Mutations in a minibinder against an SseB-like protein

The target is a type III secretion system SseB-like protein from Actinomycetes, or possibly one domain of it.

Target sequence: MGDALEAVIAPPSLLRAVGSDLSAVVSVTLSEGLVLVPVTEALASGDDPAAEAPSGFVRLTVPLVERVTAWSARGPVAYVEADSFGGTGSQRALVWDRGVVDLGPLHLPVGEPTPGEGTPIARALRRPGVVVGPDERDEFDAAGLGAHRSTEAWAQVATPHDA

The starting design is a helical minibinder of 65 residues: QSFEEILKYFFKSEEDRELALSFAEKYEDLSSKEALKIIRKEYPNFDANIFLFAFVLYKLEKRAQ

The predicted pose of the binder on its target:
């Protein structure tokens, strides 16, 4: 039984509501002035229920890319995927900033050791400014991403992001 | 980070990267659904979703300029 997380992490000021097309956006407040938006199937599909992610990604669909690109107009917006199946799970991450990809795509395959510069998620979280404290193992831990085991579990505790 | 670096992530050969770029330039006015149909027809040996993802990122980066 594995846990899988697909999420956007960014300062809340960047995630502005724009009409009814943001109804699928829910968020959870994290530390350090950031929020987590679980990328549910509804958010990933947008207005196109046939939307698909490229091979290797679970929920980084065209509608999601368009939304994250727009959100990043004034600062970094991270997208992360983690499959923590058996503790040897894979990770993928990108960061958009000022409307372009600023970091990634990054990928750590199942079973591969963590690179010296950190996991894809750790590197992505540095861009919006996550700092690792003395009691924390890495940026994933510092941001509290382990508080819930899955995208859907995060969505259960999230509140609608509506202006 | 540039579109060229994203192409290198998804496509190992220069020929494949050139094909992806030329497709995006030629069809930049098409919707993602229309582009996907053409990708499946003209490039059956590629992962269509990777090709489409590159197409979308091209359009978004060009719009940002």
């Amino acid at each position: 039984m594995g846990d899988a997380l697909e999420a956007v992490i960014a300062p809340p000021s960047l995630l502005r509501a724009v009409g009814s097309d943001l109804s699928a956006v829910v968020s959870v407040t994290l530390s350090e002035g950031l929020v987590l938006v679980p990328v549910t199937e509804a958010l990933a599909s947008g207005d196109d229920p046939a939307a698909e992610a490229p091979s290797g990604f679970v929920r980084l669909t065209v509608p999601l890319v368009e939304r994250v690109t727009a959100w990043s107009a004034r600062g970094p917006v991270a997208y992360v995927e983690a499959d923590s199946f058996g503790g040897t799970g894979s990770q993928r991450a990108l960061v958009w900033d000022r409307g372009v990809v600023d970091l990634g795509p990054l990928h750590l395959p199942v079973g591969e050791p963590t690179p010296g510069e950190g996991t894809p998620i750790a590197r992505a979280l540095r861009r919006p400014g996550v700092v690792v404290g003395p009691d924390e193992r890495d940026e994933f831990d510092a941001a509290g991403l382990g508080a819930h085991r899955s995208t859907e579990a995060w969505a259960q505790v999230a509140t609608p992001h509506d202006a | 980070q540039s579109f060229e670096e994203i192409l290198k992530y998804f496509f190992k050969s220069e020929e494949d990267r050139e094909l992806a770029l030329s497709f995006a330039e030629k069809y930049e006015d098409l919707s993602s659904k229309e582009a996907l149909k053409i990708i499946r027809k003209e490039y059956p040996n590629f992962d269509a979703n990777i090709f489409l993802f590159a197409f979308v990122l091209y359009k978004l980066e060009k719009r940002a300029q």

The target site combines a loop bearing Glu52, Pro54, Ser55 and Phe57, a helix bearing Val62, Val65, Glu66 and Thr69, and the strand and loop residues from Trp96 to His107. All structures and outcomes are computed predictions, untested by experiment. Each step is compared with the parent sequence, the best design up to that point. Mutations always refer to the binder.

Step 1. For Ile6 to Tyr in helix 1, with Ile50 to Tyr, Leu60 to Asp and Glu61 to Asp in helix 4, the predicted binding verdict is strongly unfavorable. In the parent these positions touch the target's Val101, Ser55, Glu66 and Val100, respectively; the mutant cannot be placed reliably. Aspartate beside Glu66 may be repelled, but no mutation can be singled out. The parent stays.

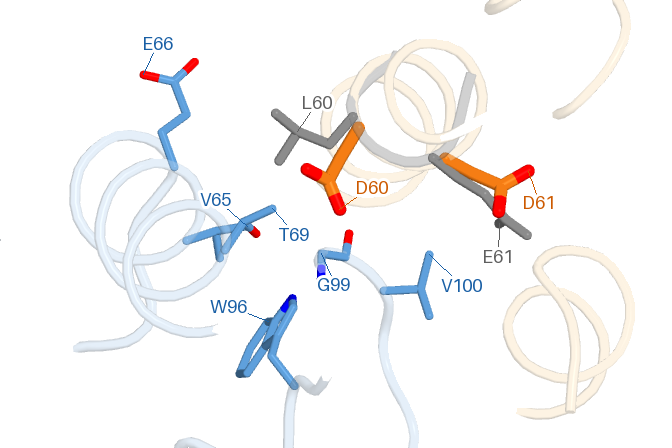
Leu60 to Asp and Glu61 to Asp, overlaid on the parent's pose, with old side chains gray, new ones orange and target residues, including Glu66 and Val100, blue. Each close-up shows one of several predicted models, with close polar atoms joined by dashes; the text goes by what most predictions agree on, which may be fewer bonds.

Step 2. The Tyr9 to Val mutant, in helix 1, looks like a predicted setback. Tyrosine packs against the target's Pro105 and hydrogen-bonds to Arg92, whereas the mutant's binding mode is uncertain. Valine probably lacks the reach and flat surface to cover the proline. Tyr9 is kept.

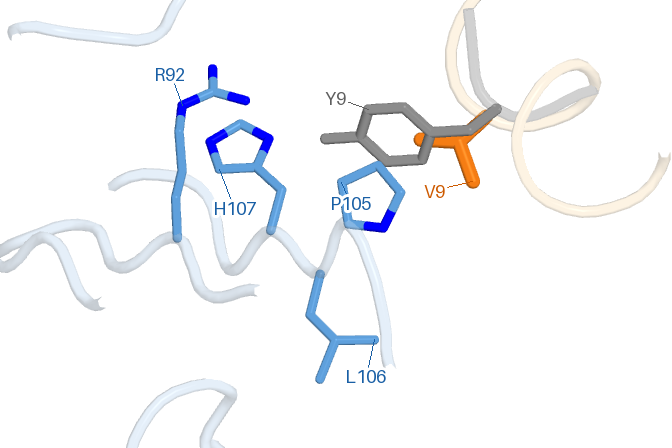
Tyr9 to Val, with target Arg92, Pro105 and His107.

Step 3. Once Gln1 to Tyr is in the sequence, affinity is expected to be lower. The N-terminal glutamine hydrogen-bonds to the backbone of the target's Gly104, which a rigid ring may be unable to do. No dependable pose emerges, and Gln1 remains.

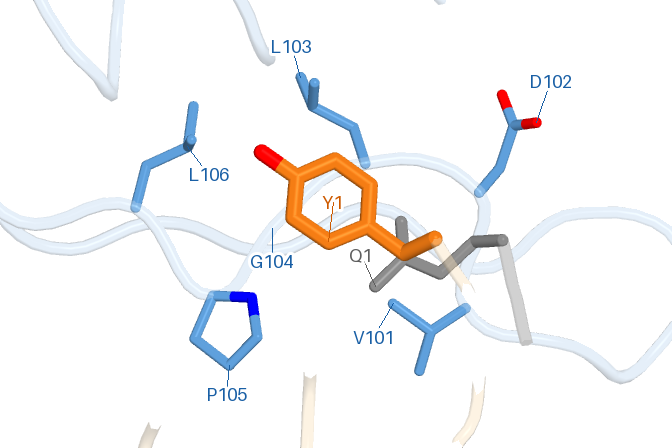
Gln1 to Tyr, with target Val101, Asp102 and Gly104.

Step 4. For Ser32 to Asn in helix 3, the predicted verdict is strongly favorable. Serine only grazes the target's Val62, while the longer asparagine hydrogen-bonds to Glu66, plausibly anchoring this helix. Elsewhere, binder Ala64 meets Gly99, and binder Asp47 loses its hydrogen bond to Ser55. The mutant becomes the parent sequence.

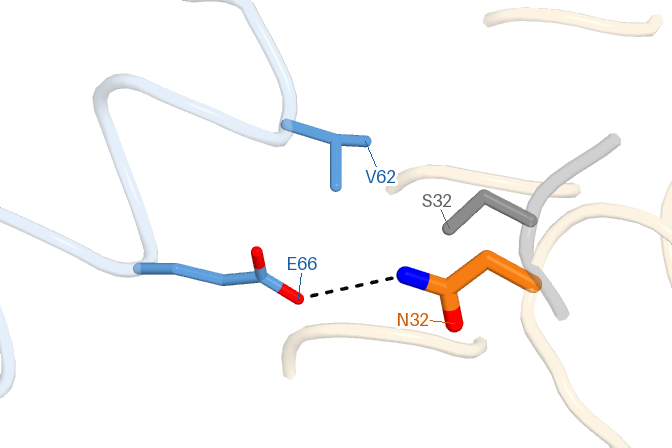
Ser32 to Asn, with target Val62 and Glu66.

Step 5. The Leu52 to Phe mutant, in helix 4, looks like a large loss in predicted binding. Both side chains rest on the target's Val62, and binder Asn49 gains packing against Glu52, so the contacts do not explain the drop. The ring may simply be too bulky. Leu52 stays.

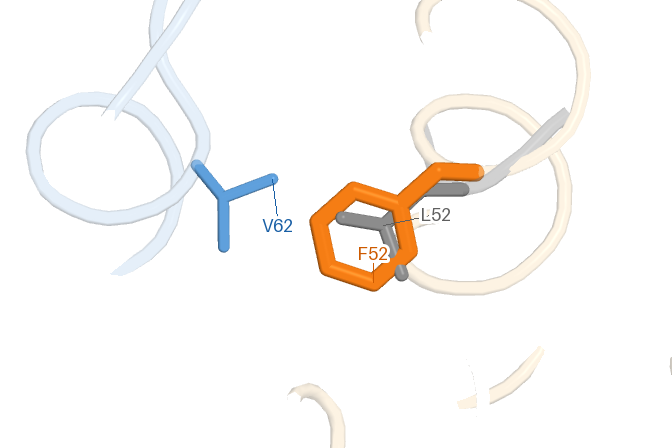
Leu52 to Phe, with target Val62.

Step 6. With Leu60 to Ile in helix 4, modelled affinity is lower. Leucine lies against the target's Glu66 and Thr69; isoleucine keeps only Thr69, and binder Ala64 leaves Gly99. Branching nearer the backbone probably fits this surface less well. The mutation is dropped.

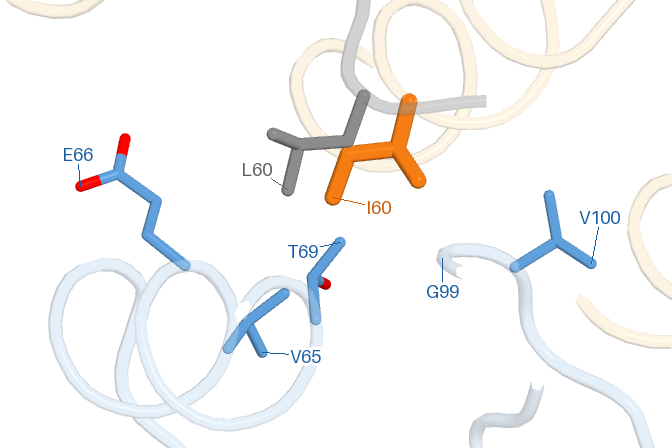
Leu60 to Ile, with target Glu66, Thr69 and Gly99.

Step 7. For Phe10 to Ile, Asn32 to Tyr, Phe53 to Tyr and Leu60 to Met together, the computed verdict is strongly unfavorable. In the parent, Phe10 in helix 1 covers the target's Pro54 and Phe57, and Phe53 in helix 4 covers Pro54, Leu60 and Val65. Binder Asn32 and Leu60 both engage Glu66. The mutant has no trustworthy pose, and the cause cannot be isolated. The parent stays.

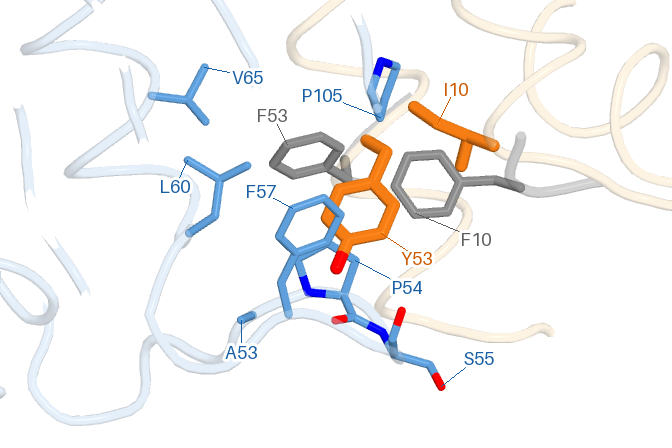
Phe53 to Tyr and Phe10 to Ile, overlaid on the parent's pose, with target Pro54, Phe57, Leu60 and Val65.

Step 8. The Ile50 to Thr mutant, in helix 4, looks like a large predicted improvement. Isoleucine packs against the target's Pro54 and Ser55. Threonine keeps the proline contact and hydrogen-bonds to the Ser55 backbone, suggesting that this loop suits a side chain offering both a methyl and a hydroxyl. Thr50 is carried forward.

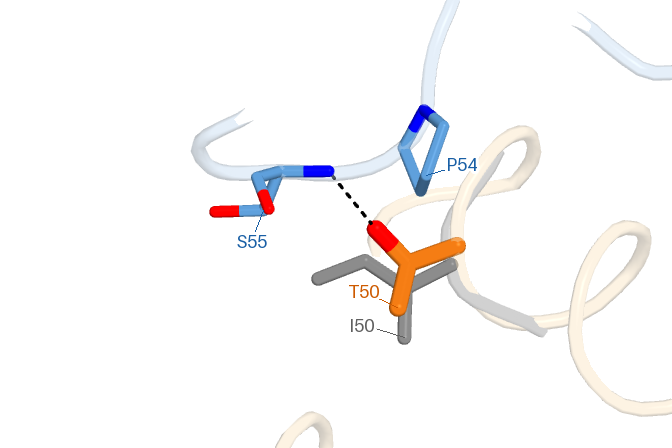
Ile50 to Thr, with target Pro54 and Ser55.

Step 9. Once Tyr9 to Arg, Phe10 to Asp, Asn49 to Leu and Phe53 to Ile are in the sequence, expected affinity is much lower. Charges replace the helix 1 rings that cover the target's Phe57 and Pro105. In helix 4, leucine cannot reproduce Asn49's hydrogen bond to Glu52, and the ring over Val65 is removed. Several of these changes could contribute, and the pose is unresolved. None is retained.

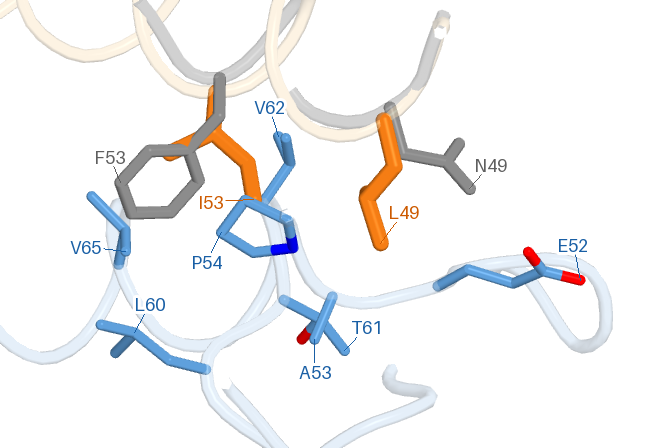
Asn49 to Leu and Phe53 to Ile, overlaid on the parent's pose, with target Glu52, Pro54 and Val65.

Step 10. For Tyr9 to Phe, Ala20 to Val, Asn45 to Gln and Glu61 to Arg, the predicted verdict is favorable. Phe9 gives up the hydrogen bond to the target's Arg92 but adds Leu106 to its packing against Phe57, Pro105 and His107. Arg61, like the glutamate, lies on Val100, and binder Ile6 now reaches Pro105. Positions 20, in helix 2, and 45, in a loop, make no persistent target contact before or after. The gain cannot be assigned to one mutation, and all four enter the parent sequence.

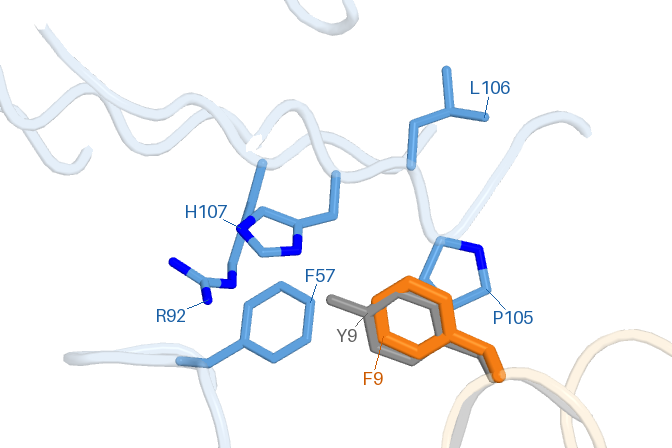
Tyr9 to Phe, with target Phe57, Arg92, Pro105 and Leu106.

Step 11. The Arg61 to Lys mutant, in helix 4, looks about even in predicted binding. Lysine only brushes the target's Val100, binder Ile6 leaves Pro105, and binder Asn49 trades its hydrogen bond to Glu52 for packing. Another long, positive side chain seems adequate despite these shifts. Arg61 stays.

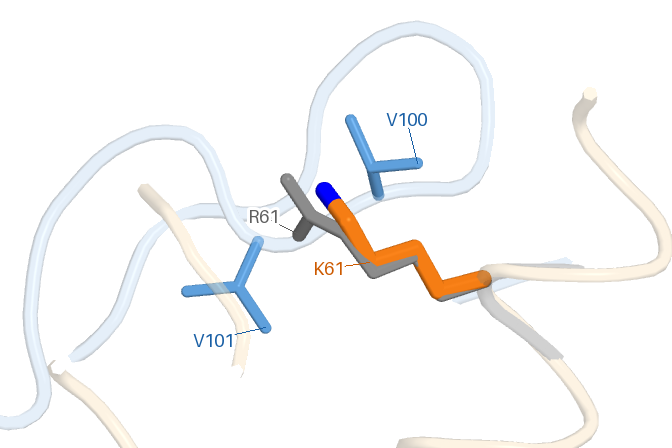
Arg61 to Lys, with target Val100 and Val101.

Step 12. With Phe9 to Tyr in helix 1, modelled affinity is essentially unchanged. The reversion restores the hydrogen bond to the target's Arg92 and loses the Leu106 contact. The ring therefore seems to matter more than its hydroxyl, and Phe9 alone is unlikely to explain step 10. The parent keeps Phe9.

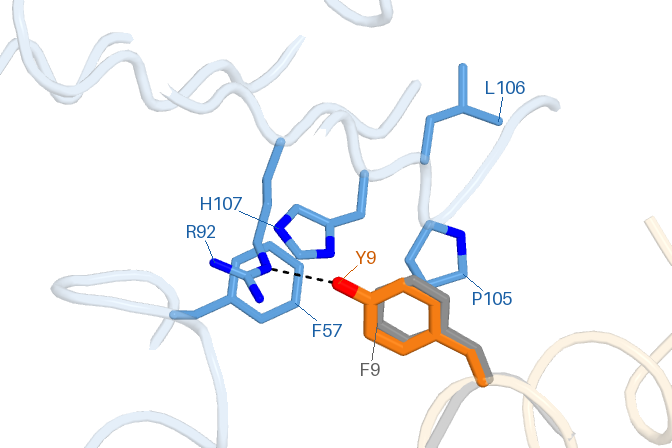
Phe9 to Tyr, with target Arg92, Pro105 and Leu106.

Step 13. For Phe10 to Leu in helix 1, the computed verdict is neutral. Phenylalanine touches the target's Pro54, Phe57 and Pro105, while leucine holds no lasting contact. This packing apparently contributes less than its extent suggests. Phe10 remains.

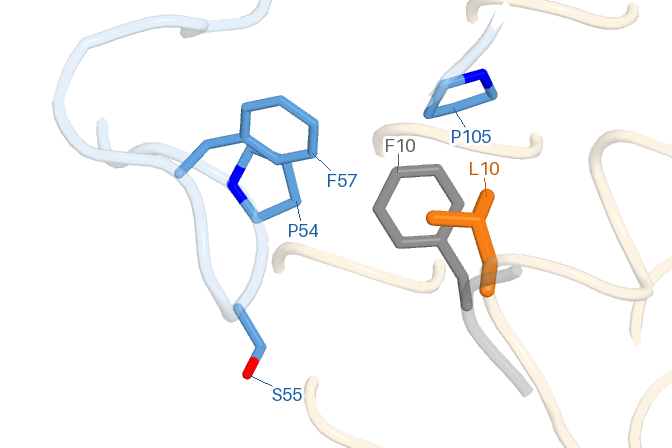
Phe10 to Leu, with target Pro54, Phe57 and Pro105.

Step 14. The Phe53 to Ile mutant, in helix 4, looks level with the parent in predicted binding. Isoleucine keeps the target's Pro54 and exchanges Leu60 and Val65 for Thr61 and Val62, while binder Asp47 gains a hydrogen bond to the Ser55 backbone. The new contacts may offset the old, so this mutation alone probably does not explain step 9. Phe53 stays.

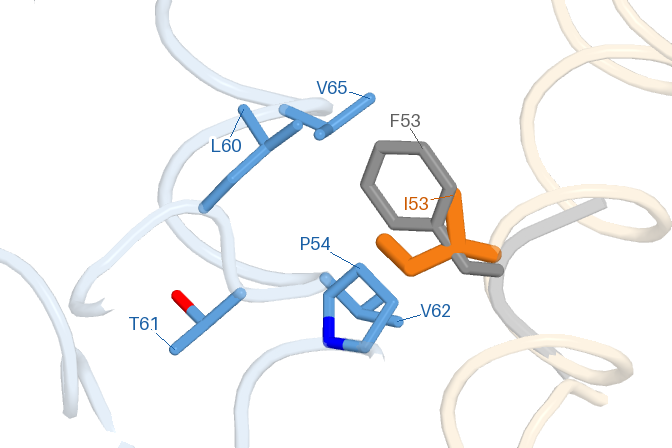
Phe53 to Ile, with target Pro54, Leu60, Val62 and Val65.

Step 15. Once Val56 to Leu is in helix 4, affinity is expected to be lower. Leucine keeps the target's Val62 and adds Val65, and binder Leu57 reaches Val101, but binder Leu60 loses Glu66. The extra bulk may shift the helix, outweighing the added packing. Val56 is kept.

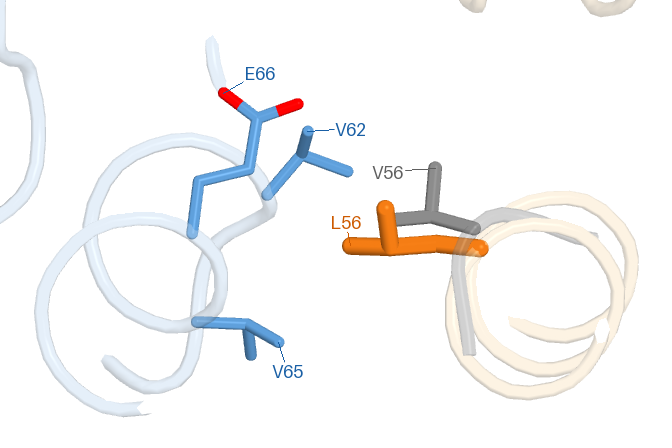
Val56 to Leu, with target Val62, Val65 and Glu66.

Step 16. For Arg61 to Val in helix 4, the predicted verdict is strongly unfavorable. Valine does not hold the contact with the target's Val100, and binder Leu60 again leaves Glu66. Since lysine is tolerated with little Val100 contact, valine's short, branched shape and poor helix-forming tendency may matter more than that lost contact. The parent stays.

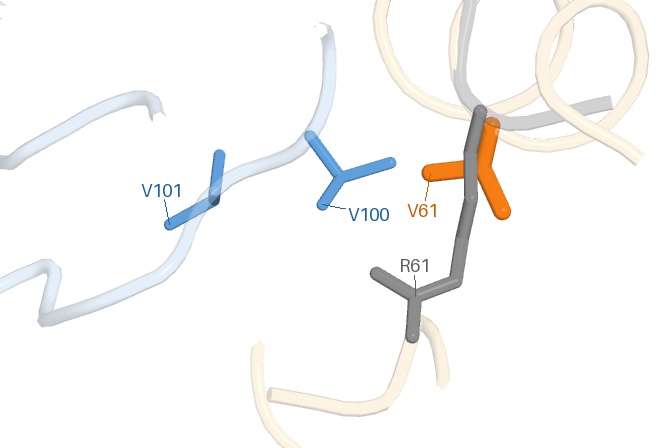
Arg61 to Val, with target Val100 and Val101.

The best design is the step 10 sequence, carrying Tyr9 to Phe, Ala20 to Val, Ser32 to Asn, Asn45 to Gln, Ile50 to Thr and Glu61 to Arg. It is predicted to bind far better than the start, with a confidently modelled interface.

Final sequence: QSFEEILKFFFKSEEDRELVLSFAEKYEDLSNKEALKIIRKEYPQFDANTFLFAFVLYKLRKRAQ

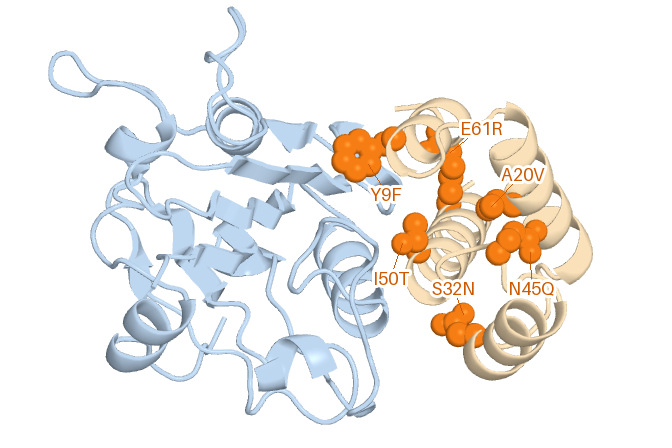
The whole final complex, with the target pale blue, the binder pale orange and side chains that differ from the start as orange spheres.

For this target, the predictions favor hydrophobic packing bordered by well-placed hydrogen bonds. The clearest gains come from binder Asn32, facing the target's Glu66, and Thr50, facing the Ser55 backbone. Binder Gln1 is favored beside Gly104, and Asn49 bonds to Glu52, although it is never varied alone. Position 9 needs an aromatic ring over the target's Pro105, either Phe or Tyr.

Along binder helix 4, the predictions favor Leu52 and Val56 against the target's Val62, Leu60 against Glu66 and Thr69, and a long side chain such as Arg or Lys at 61, near Val100. Positions 10 and 53 tolerate the smaller hydrophobic residues Leu and Ile, respectively. The changes to avoid are added bulk at 52 or 56, branching close to the backbone at 9, 60 or 61, and tyrosine at position 1.